The target is a T9SS type A sorting domain-containing protein from Dinghuibacter; domains of this type mark proteins for export through the type IX secretion system. The binder is an antibody Fv with two chains, VH and VL. Residues are numbered sequentially along each chain.

Target sequence: MAPHRLYAQTSPLPNPDESEKVVKVYPVPAVTFVNFEFQKDYDKSNSLVIYNFIGKKVYETVSMPAKLTLNVSDYYRGLYIYQVRNKTGEIIDSGKFLVTK

Starting design, VH then VL: VH: EVQLVESGGGLVQPGGSLRLSCAASGFTFSKYLLHWVRQAPGKGLEWVASIMISFDAKSYADSVKGRFTISADTSKNTAYLQMNSLRAEDTAVYYCARNSGKIGSDEAGAIAYWGQGTLVTVSS VL: DIQMTQSPSSLSASVGDRVTITCRASQSVGDDLAWYQQKPGKAPKLLIYSDDKLESGVPSRFSGSRSGTDFTLTISSLQPEDFATYYCQQYQALPFTFGQGTKVEIK

Modelled complex:
């Protein structure tokens, strides 16, 4: 059995960060509004949930548009967590954003 | 039974560094919000830092931003507070604490579980 | 930041007295308000959460109430073991903020 020396050649691994995000969130930090814009795999049945840093839900929708603009002018400043789920409830994207004043 | 046990306190000179540990047991570590809260001798309670372990989401009091780092190691069920550039005003008992309810529940975010505290003294 | 202004800073009362401690938030915190008891050399102990809900194991002589941004902790009949310092805390938003404390002394 010959050794697998040909398999030992390696290329630099790709940076998957941008390819893994389904939703672009901007501006960061947010002051008056924040956008959740699908970059790929949009389905009208996708849902969005936002938690504040202490773990309470502050926003939820079960049918988000391809670009959702959320008014955050009344949100306390701080870190927020979002989750995007498909129709079966599976998380397809998540992340965080900062609200500042 | 939920337990939080702090360690790593001691005497350190100004400008020095110290790392506190909080060993946690009796709950699923990654599903809760963990806090460091400190109390200077004879003074009230001051929130220092918090972490949502599942999201690696961290927050700090303005008085410690840039000097302190909160972290967690889920394989060891342990949270940490790395304290750099220590000042005399950082002298306090440091408590590790946990919220009552899981992240995402409607449970109150009140701090139901507290460790015994570990004393940090910053003195020349 | 949400400031919590607690009063009085200290009080003296006799066993059996009704004691009230107040805490005012600088802006709305809804019902996200907790009360803690701390005895010397000990960690704080949660008494009340969600402004008026009694933590398990806490005696029923403790109660909490809210009027707008004003919160009150009441001890209906003070007992000798209630000698302690009491703190309010808002947890609506970070940074978490505490009142400065109220020391209750029993005469």
């Amino acid at each position: 059995m010959a050794p697998h020396r040909l398999y030992a050649q390696t290329s630099p691994l790709p940076n998957p960060d941008e390819s893994e995000k389904v939703v672009k969130v901007y501006p960061v930090p947010a002051v008056t509004f924040v956008n959740f814009e699908f970059q790929k795999d949009y389905d009208k049945s996708n849902s969005l949930v936002i938690y504040n840093f202490i773990g309470k839900k502050v926003y939820e929708t079960v049918s988000m548009p391809a670009k959702l603009t959320l008014n955050v002018s009344d949100y306390y400043r701080g870190l927020y967590i979002y989750q995007v789920r498909n129709k079966t409830g599976e998380i397809i994207d998540s992340g965080k954003f900062l609200v500042t004043k | 039974e939920v337990q939080l046990v702090e360690s790593g306190g001691g005497l350190v000179q100004p400008g020095g560094s110290l790392r506190l540990s909080c060993a946690a047991s009796g709950f699923t570590f990654s599903k809760y919000l963990l806090h460091w809260v400190r109390q200077a001798p004879g003074k009230g309670l001051e929130w220092v830092a918090s972490i949502m372990i599942s999201f690696d989401a961290k927050s700090y009091a303005d008085s410690v931003k840039g000097r302190f780092t909160i972290s967690a190691d889920t394989s060891k069920n342990t949270a940490y507070l790395q304290m750099n550039s220590l000042r005399a005003e950082d002298t306090a008992v440091y408590y590790c604490a946990r919220n009552s309810g899981k992240i995402g529940s409607d449970e109150a975010g009140a701090i139901a579980y507290w460790g015994q505290g570990t004393l940090v003294t910053v003195s020349s | 930041d949400i400031q919590m202004t607690q009063s009085p800073s200290s009080l003296s009362a006799s066993v059996g007295d009704r004691v009230t401690i107040t805490c005012r938030a600088s802006q709305s915190v809804g019902d996200d308000l907790a009360w803690y008891q701390q005895k010397p050399g000990k960690a704080p102990k949660l008494l009340i959460y969600s402004d008026d809900k009694l933590e398990s194991g806490v005696p029923s002589r403790f109660s909490g109430s809210r009027s707008g941004t004003d919160f009150t902790l009441t001890i209906s009949s003070l007992q000798p073991e209630d000698f302690a310092t009491y703190y309010c805390q808002q947890y609506q938003a970070l940074p978490f903020t505490f009142g400065q404390g109220t020391k209750v002394e029993i005469k």

The interfaces here are computer models, and every effect on binding is a prediction made by scoring them; nothing is measured, so whether any design really binds is unknown.

In the starting model, the binder sits over the target's 51-56 stretch and the neighboring strands. VH L33, S50, M52, A57 and S59 gather around target F53, a greasy side chain. VH F55 lies against target I81 and Q83, while VH I103 and G104 meet target G55. On the other side, VL L94 covers target F53, VL F96 covers target I54, and VL Q92 and A93 rest on target Y76. Two salt bridges are modelled at the VL side: D32 with target K56, and D1 with target R77.

Each design below changes the working design, which at first is the starting design. A change is carried forward only if the new design is predicted to bind better.

## Design 1: VL D32N

Can you tell whether the VL D32N variant is better, worse, or the same as the working design for binding the target?

Result: The same, by prediction, so the working design keeps D32. This CDR-L1 residue forms a salt bridge with target K56. N32 loses the charge but still hydrogen-bonds to K56, and VH S59 loses its contact with target F53. The remaining polar contact may be enough to hold binding level.

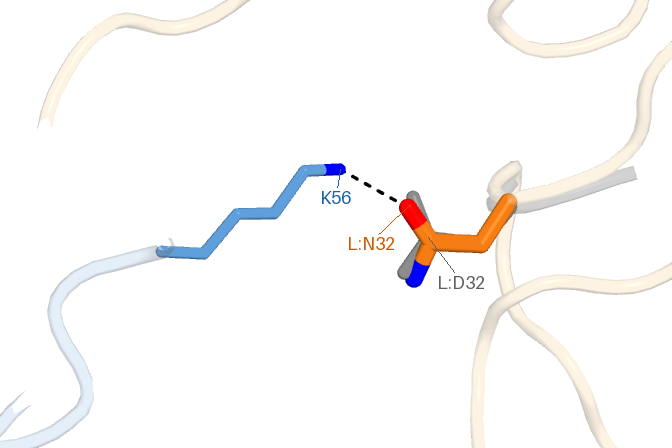
VL D32N beside target K56, with the old side chain in gray, the new one in orange and the target in blue. Dashes in these pictures mark polar contacts in a single prediction; the text goes by what most predictions agree on, which may be fewer bonds.

## Design 2: VL Y91S

Does VL Y91S raise binding?

Result: It doesn't; predicted binding is flat, and Y91 stays. In CDR-L3, Y91 only grazes target I54 and K56. The much smaller S91 still touches I54 lightly, and VL D32 now also lies against K56. A likely reason for the flat result is that Y91 had little contact to lose.

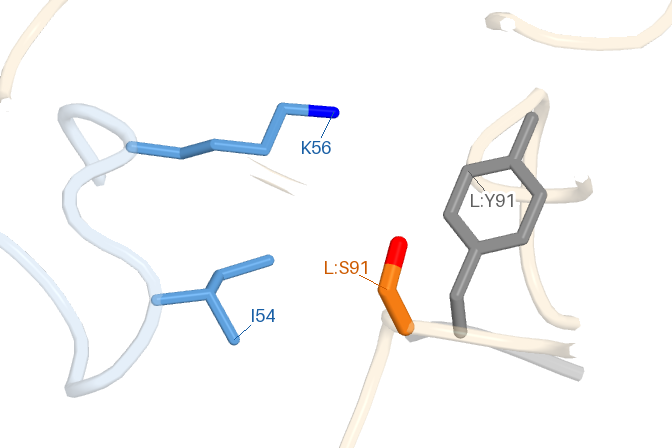
VL Y91S near target I54 and K56.

## Design 3: VH K58I + VH N99F + VL Q92F + VL L94W

Quick sanity check on these four changes together: gain, loss, or wash?

Result: A predicted loss, and none of the four is kept. Before the change, VL Q92 rests on target Y76 and VL L94 on target F53, both from CDR-L3. VH K58 in CDR-H2 and VH N99 in CDR-H3 make only slight contacts. With all four replaced, the model finds no pose it can trust, so there are no new contacts to read. Three of the newcomers are large aromatics, and crowding is possible, but the design can't show which change does the harm.

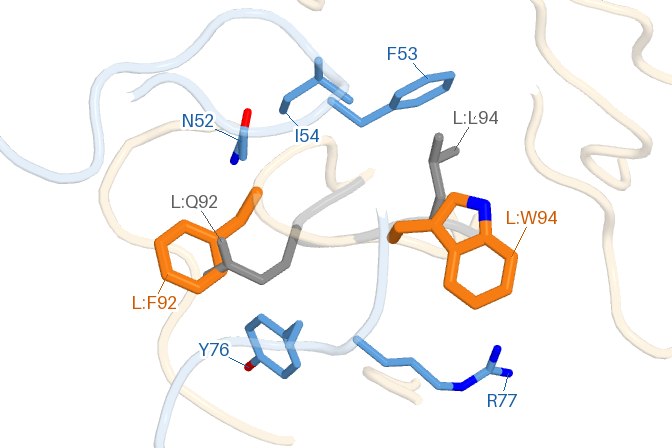
VL Q92F and L94W, with target N52, F53, I54, Y76 and R77.

## Design 4: VH M52F

How would you classify the effect of VH M52F on binding to the target: increased, decreased, or unchanged?

Result: Unchanged, as predicted, and M52 stays. This CDR-H2 residue lies against target F53 and I81, and F52 covers the same pair. Nearby, VH F55 picks up target G95 and VL D32 lies against target K56. One greasy side chain replaces another here, which probably explains the level result.

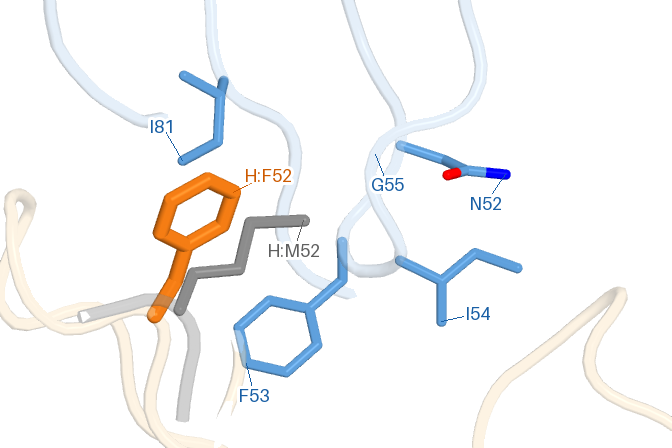
VH M52F among target N52, F53, I54, G55 and I81.

## Design 5: VL D32W

Any binding benefit from VL D32W?

Result: None; it's a predicted liability, and D32 stays. The acid's salt bridge with target K56 goes, and the model offers no dependable placement for W32. Since N32 was tolerated in an earlier design, losing the charge alone is an unlikely culprit. Tryptophan's size is the more plausible one.

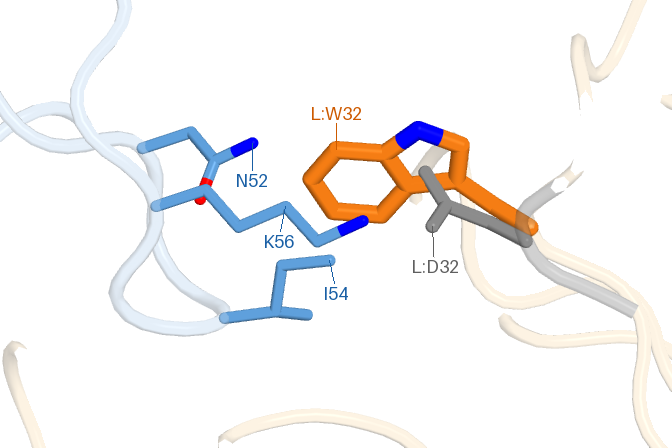
VL D32W placed on the working design's pose, near target N52, I54 and K56.

## Design 6: VH N99D

Is the VH N99D variant better, worse, or the same as the working design?

Result: The same, by prediction, and N99 stays. This CDR-H3 residue only brushes target I54, and D99 has no lasting contact with the target at all. Elsewhere, VL Q27 gains a hydrogen bond to target Y76, and VL Y91 now lies against target K56. The position seems to contribute little, so there is little for the change to spoil.

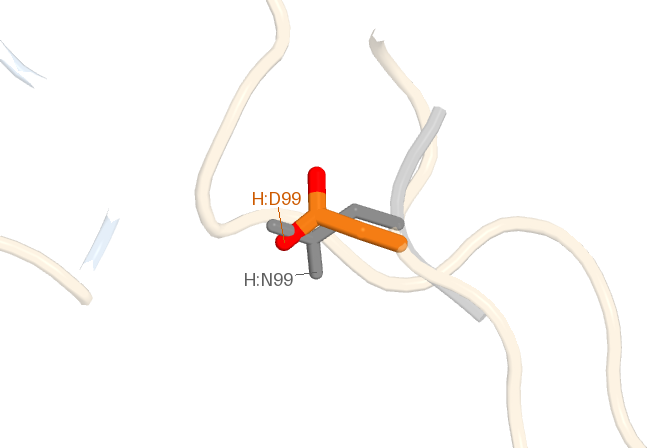
VH N99D, with no target residue close enough to be drawn.

## Design 7: VH S50R + VH I103R + VH S105R + VL Y91D

Does this set of four raise binding?

Result: It doesn't; it is predicted to lower it, and all four are dropped. In the working design, VH S50 in CDR-H2 sits against target F53, and VH I103 in CDR-H3 against target G55. VH S105 and VL Y91 make slight contacts. With the changes, no reliable pose emerges. Putting large charged side chains beside greasy F53 and I54 looks like a poor match, though the four effects can't be separated.

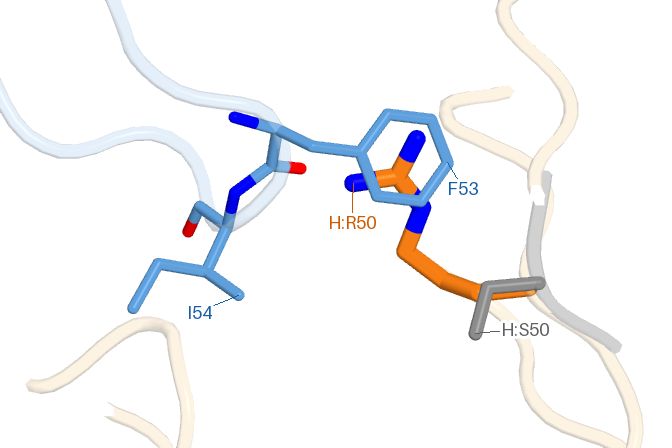
VH S50R placed on the working design's pose, near target F53 and I54.

## Design 8: VH I103T + VL S28I + VL D32Q + VL L94F

Gain, loss, or wash for this group?

Result: A wash, by prediction, and the working design is unchanged. VH T103 gives up the contact with target G55 and grazes I54 instead. VL I28 keeps the backbone hydrogen bond to target Y76. VL Q32 loses the salt bridge with target K56, leaving light contact with I54 and K56, while VL F94 still covers target F53. The whole pose also shifts, so the contacts don't show what balances what.

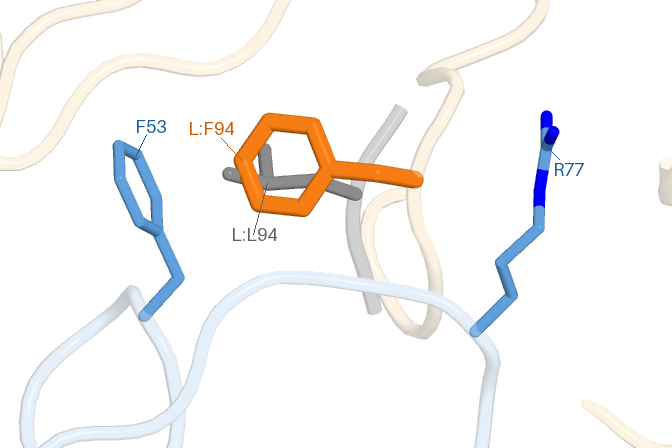
VL L94F with target F53 and R77.

## Design 9: VH F55Y

Is the effect of VH F55Y on binding increased, decreased, or unchanged?

Result: Unchanged, as predicted, so F55 stays for now. In CDR-H2, F55 lies against target I81 and Q83. Y55 keeps I81, adds S94 and G95, and hydrogen-bonds to Q83. VL D32 also lies against target K56, but VL S28 loses its backbone hydrogen bond to target Y76. Tyrosine suits this mixed greasy and polar edge; the loss at Y76 may offset the gain.

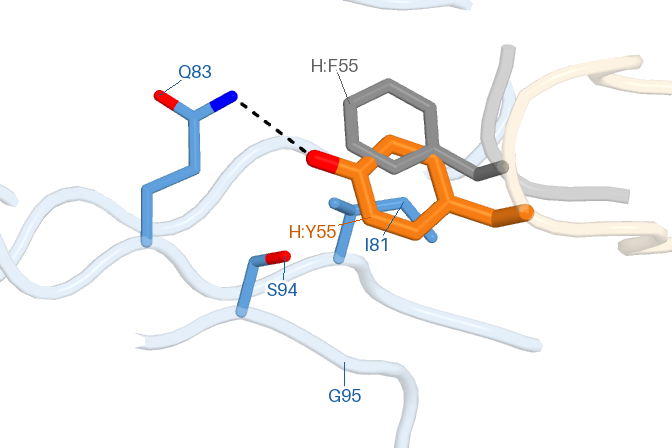
VH F55Y against target I81, Q83, S94 and G95.

## Design 10: VH I103F + VL F96Y

Any binding benefit from this pair?

Result: Yes, a predicted benefit, and both changes carry forward. In CDR-H3, I103 touches only target G55, whereas F103 reaches Y51, I54, G55 and I81. In CDR-L3, Y96 keeps F96's contact with target I54. VH M52 lets go of target F53. The wider greasy contact of F103 is a plausible source of the gain, but the two changes were not tried apart.

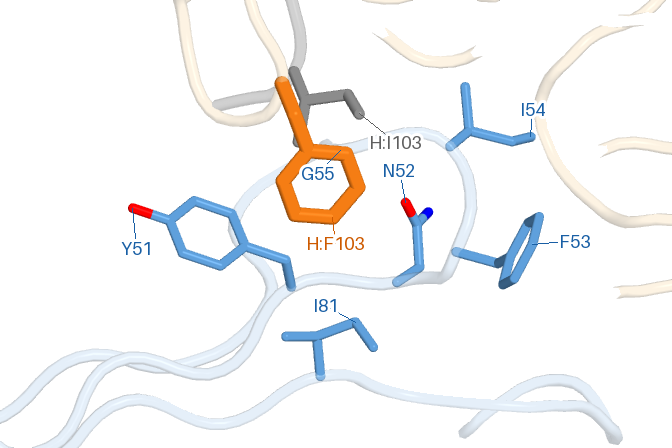
VH I103F among target Y51, N52, F53, I54, G55 and I81.

## Design 11: VL E55Q

Is the VL E55Q variant better, worse, or the same as the working design?

Result: The same, by prediction, and E55 stays. This CDR-L2 residue has no steady contact with the target, and neither does Q55. Removing a charge that touches nothing would be expected to matter little.

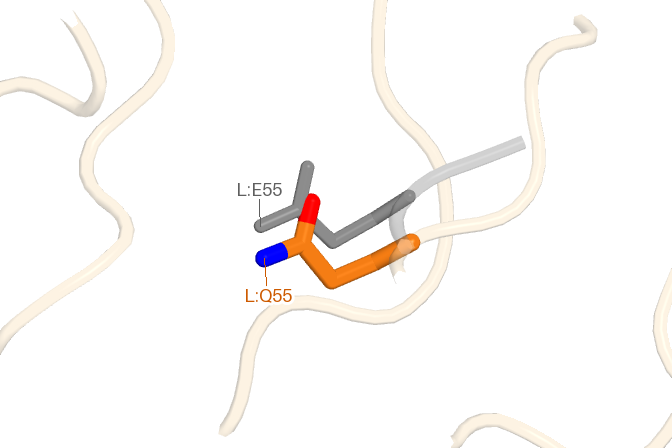
VL E55Q, with no target residue close enough to be drawn.

## Design 12: VL Q92E

Does VL Q92E raise binding?

Result: It does, by prediction, and E92 joins the working design. In CDR-L3, both Q92 and E92 lie against target Y76. Elsewhere, VH D62 forms a salt bridge with target R77, though VH K65 brings a like charge close to that arginine. A negative charge at 92 probably suits a surface carrying K56 and R77, even though no direct charge pair at E92 is modelled yet.

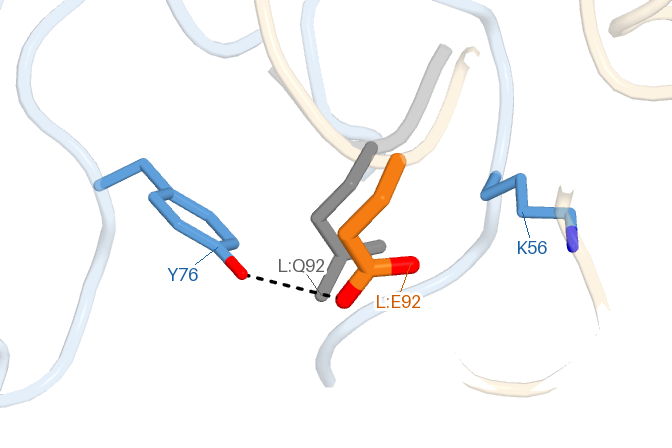
VL Q92E near target K56 and Y76.

## Design 13: VH K58W + VL Y91K

Quick check on this pair: gain, loss, or wash?

Result: A predicted loss, and both are dropped. VH K58, in CDR-H2, grazes target F53 and L79; W58 lies against target R5 instead. VL K91 still only brushes target I54, as Y91 did. The salt bridge between VH D62 and target R77 disappears, which may account for part of the loss. The pair can't be split.

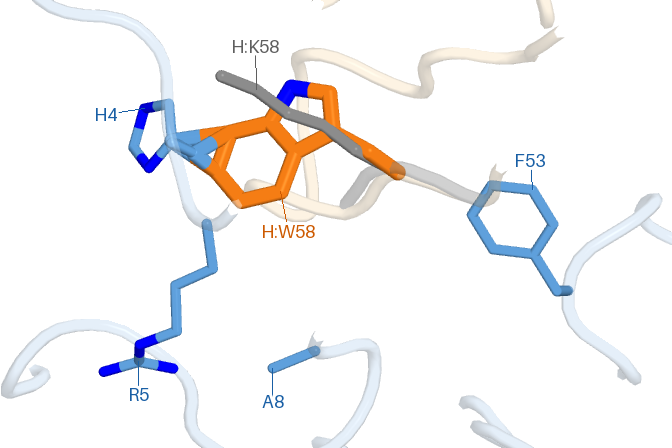
VH K58W near target H4, R5, A8 and F53.

## Design 14: VH S50M + VL Y91L

Does this pair leave binding to the target increased, decreased, or unchanged?

Result: Decreased, and by a large predicted margin, so neither is kept. On paper the local contacts hold up: VH M50 still meets target F53, and VL L91 lies more fully on target I54. But the pose shifts. VH F55 now touches target L13, and VL S28 regains its backbone hydrogen bond to target Y76, while VH D62 loses R77 and VL L94 loses I54. Those losses don't fully explain so large a drop. Methionine's extra size at 50 is one suspect.

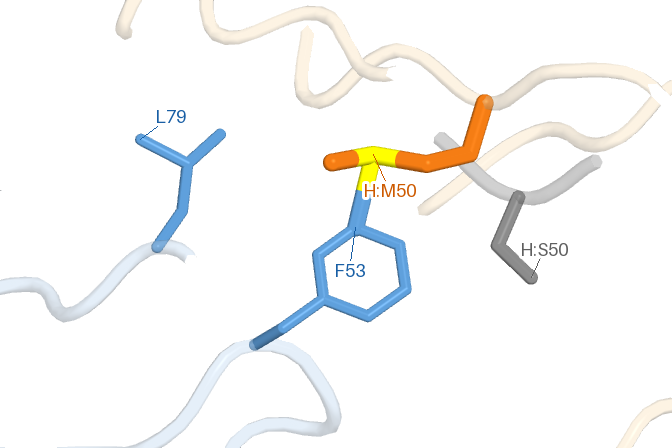
VH S50M with target F53 and L79.

## Design 15: VH F55Y + VH K58T + VH G109Y + VL E55Q

Any binding benefit from these four?

Result: Yes, a predicted benefit, and all four carry forward. VH Y55 again covers target I81, S94 and G95 and hydrogen-bonds to Q83. VH T58 grazes target F53 and L79 just as K58 did, and VL Q55 still touches nothing. In CDR-H3, G109 barely reaches target I54, while Y109 lies against G55 and K56. VH D62 and K65 both move away from target R77. The added aromatic contact from Y109 may help, but credit belongs to the group: F55Y and E55Q were each flat alone, in earlier working designs.

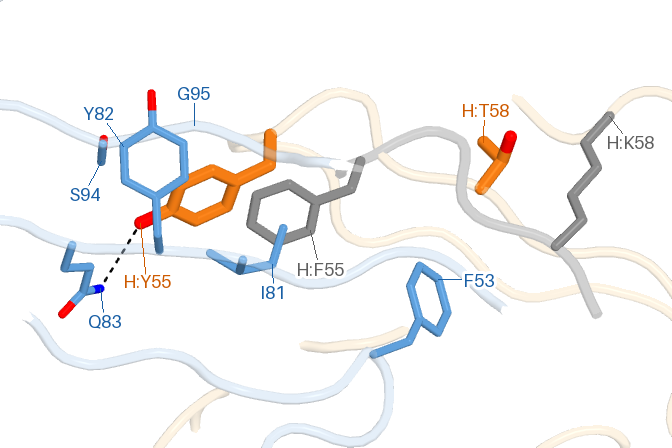
VH F55Y and K58T with target F53, I81, Y82, Q83, S94 and G95.

## Design 16: VL A93P

Is the VL A93P variant better, worse, or the same as the working design?

Result: Better, by prediction, and P93 is carried forward. In CDR-L3, both A93 and P93 rest on target Y76. The new contacts appear on VH: the backbone of Y55 hydrogen-bonds to target K96, F103 reaches F53, and Y109 reaches I54. Proline's slightly larger nonpolar surface suits Y76, though the contacts don't show how a VL change brings about the VH gains.

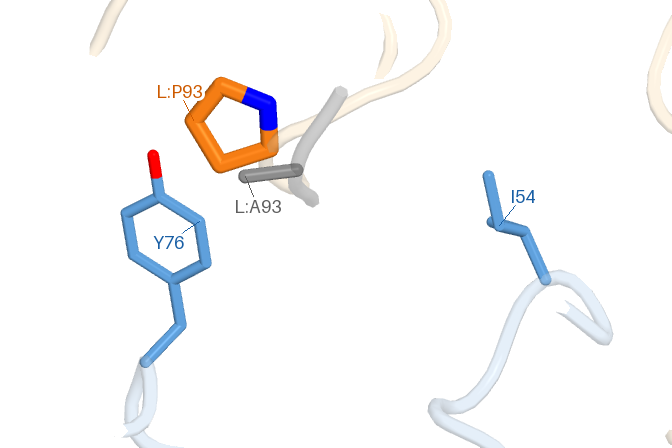
VL A93P near target I54 and Y76.

## Design 17: VH S50R + VH I51L

Does this CDR-H2 pair raise binding?

Result: It doesn't; it is predicted to lower it by a wide margin, and both are dropped. S50 sits against target F53, and I51 only brushes it. With R50 and L51 the model can't settle on a believable interface. I51L is a mild swap between greasy side chains of equal size, so R50 draws more suspicion, but this design alone can't prove it.

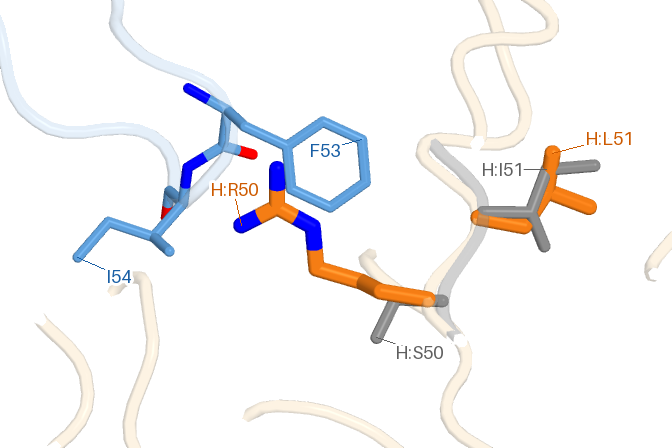
VH S50R and I51L placed on the working design's pose, near target F53 and I54.

## Design 18: VH S50R

Gain, loss, or wash for this single change?

Result: A loss, and a large one by prediction, so S50 stays. Again no trustworthy pose appears, and the contact between S50 and target F53 has no modelled replacement. This time R50 is alone, so it is enough to cause a large predicted drop without I51L. A long, charged side chain is probably a poor fit where a small one sits against F53.

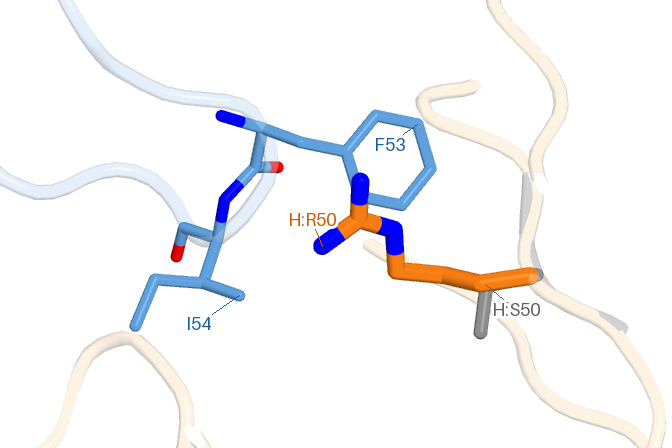
VH S50R placed on the working design's pose, near target F53 and I54.

## The final design

The last working design is the one reached with VL A93P, and it is predicted to bind far better than the starting design. It carries VH F55Y, K58T, I103F and G109Y, and VL E55Q, Q92E, A93P and F96Y.

Final design, VH then VL: VH: EVQLVESGGGLVQPGGSLRLSCAASGFTFSKYLLHWVRQAPGKGLEWVASIMISYDATSYADSVKGRFTISADTSKNTAYLQMNSLRAEDTAVYYCARNSGKFGSDEAYAIAYWGQGTLVTVSS VL: DIQMTQSPSSLSASVGDRVTITCRASQSVGDDLAWYQQKPGKAPKLLIYSDDKLQSGVPSRFSGSRSGTDFTLTISSLQPEDFATYYCQQYEPLPYTFGQGTKVEIK

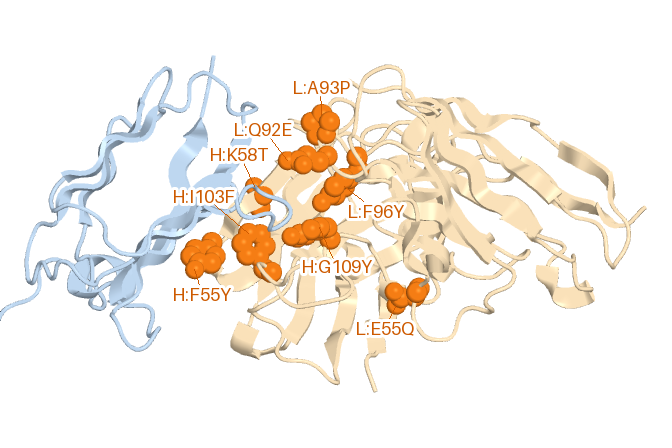
The whole final complex, with the target in pale blue, the binder in pale orange and the side chains that differ from the start as orange spheres.

## What this target wants from a binder

The predictions favor greasy and aromatic side chains over target F53, I54 and I81. VH 103 is central: phenylalanine there reaches all three in the final model, although it arrived together with VL F96Y. VH Y109 adds cover on I54, G55 and K56, but its share within a group of four is unknown. VH Y55 offers a ring for I81 and hydrogen bonds for Q83 and S94, yet was flat when first tried alone.

On the VL side, the predictions favor an acid at 92, where E92 ends up in a salt bridge with target K56 and a hydrogen bond to N52. D32 also pairs with K56; asparagine does as well there, but tryptophan does not. Proline at 93 suits target Y76.

Keep VH 50 small. Arginine alone brings a large predicted drop, and methionine appears in another poor design, though alongside VL Y91L. Be wary of bulky aromatics at VH 58, VL 92 and VL 94 too, since they turn up in losing groups, with the caveat that VL L94F sat in a group that came out level. Positions with little or no target contact, such as VL 55 and VH 99, offer little to gain.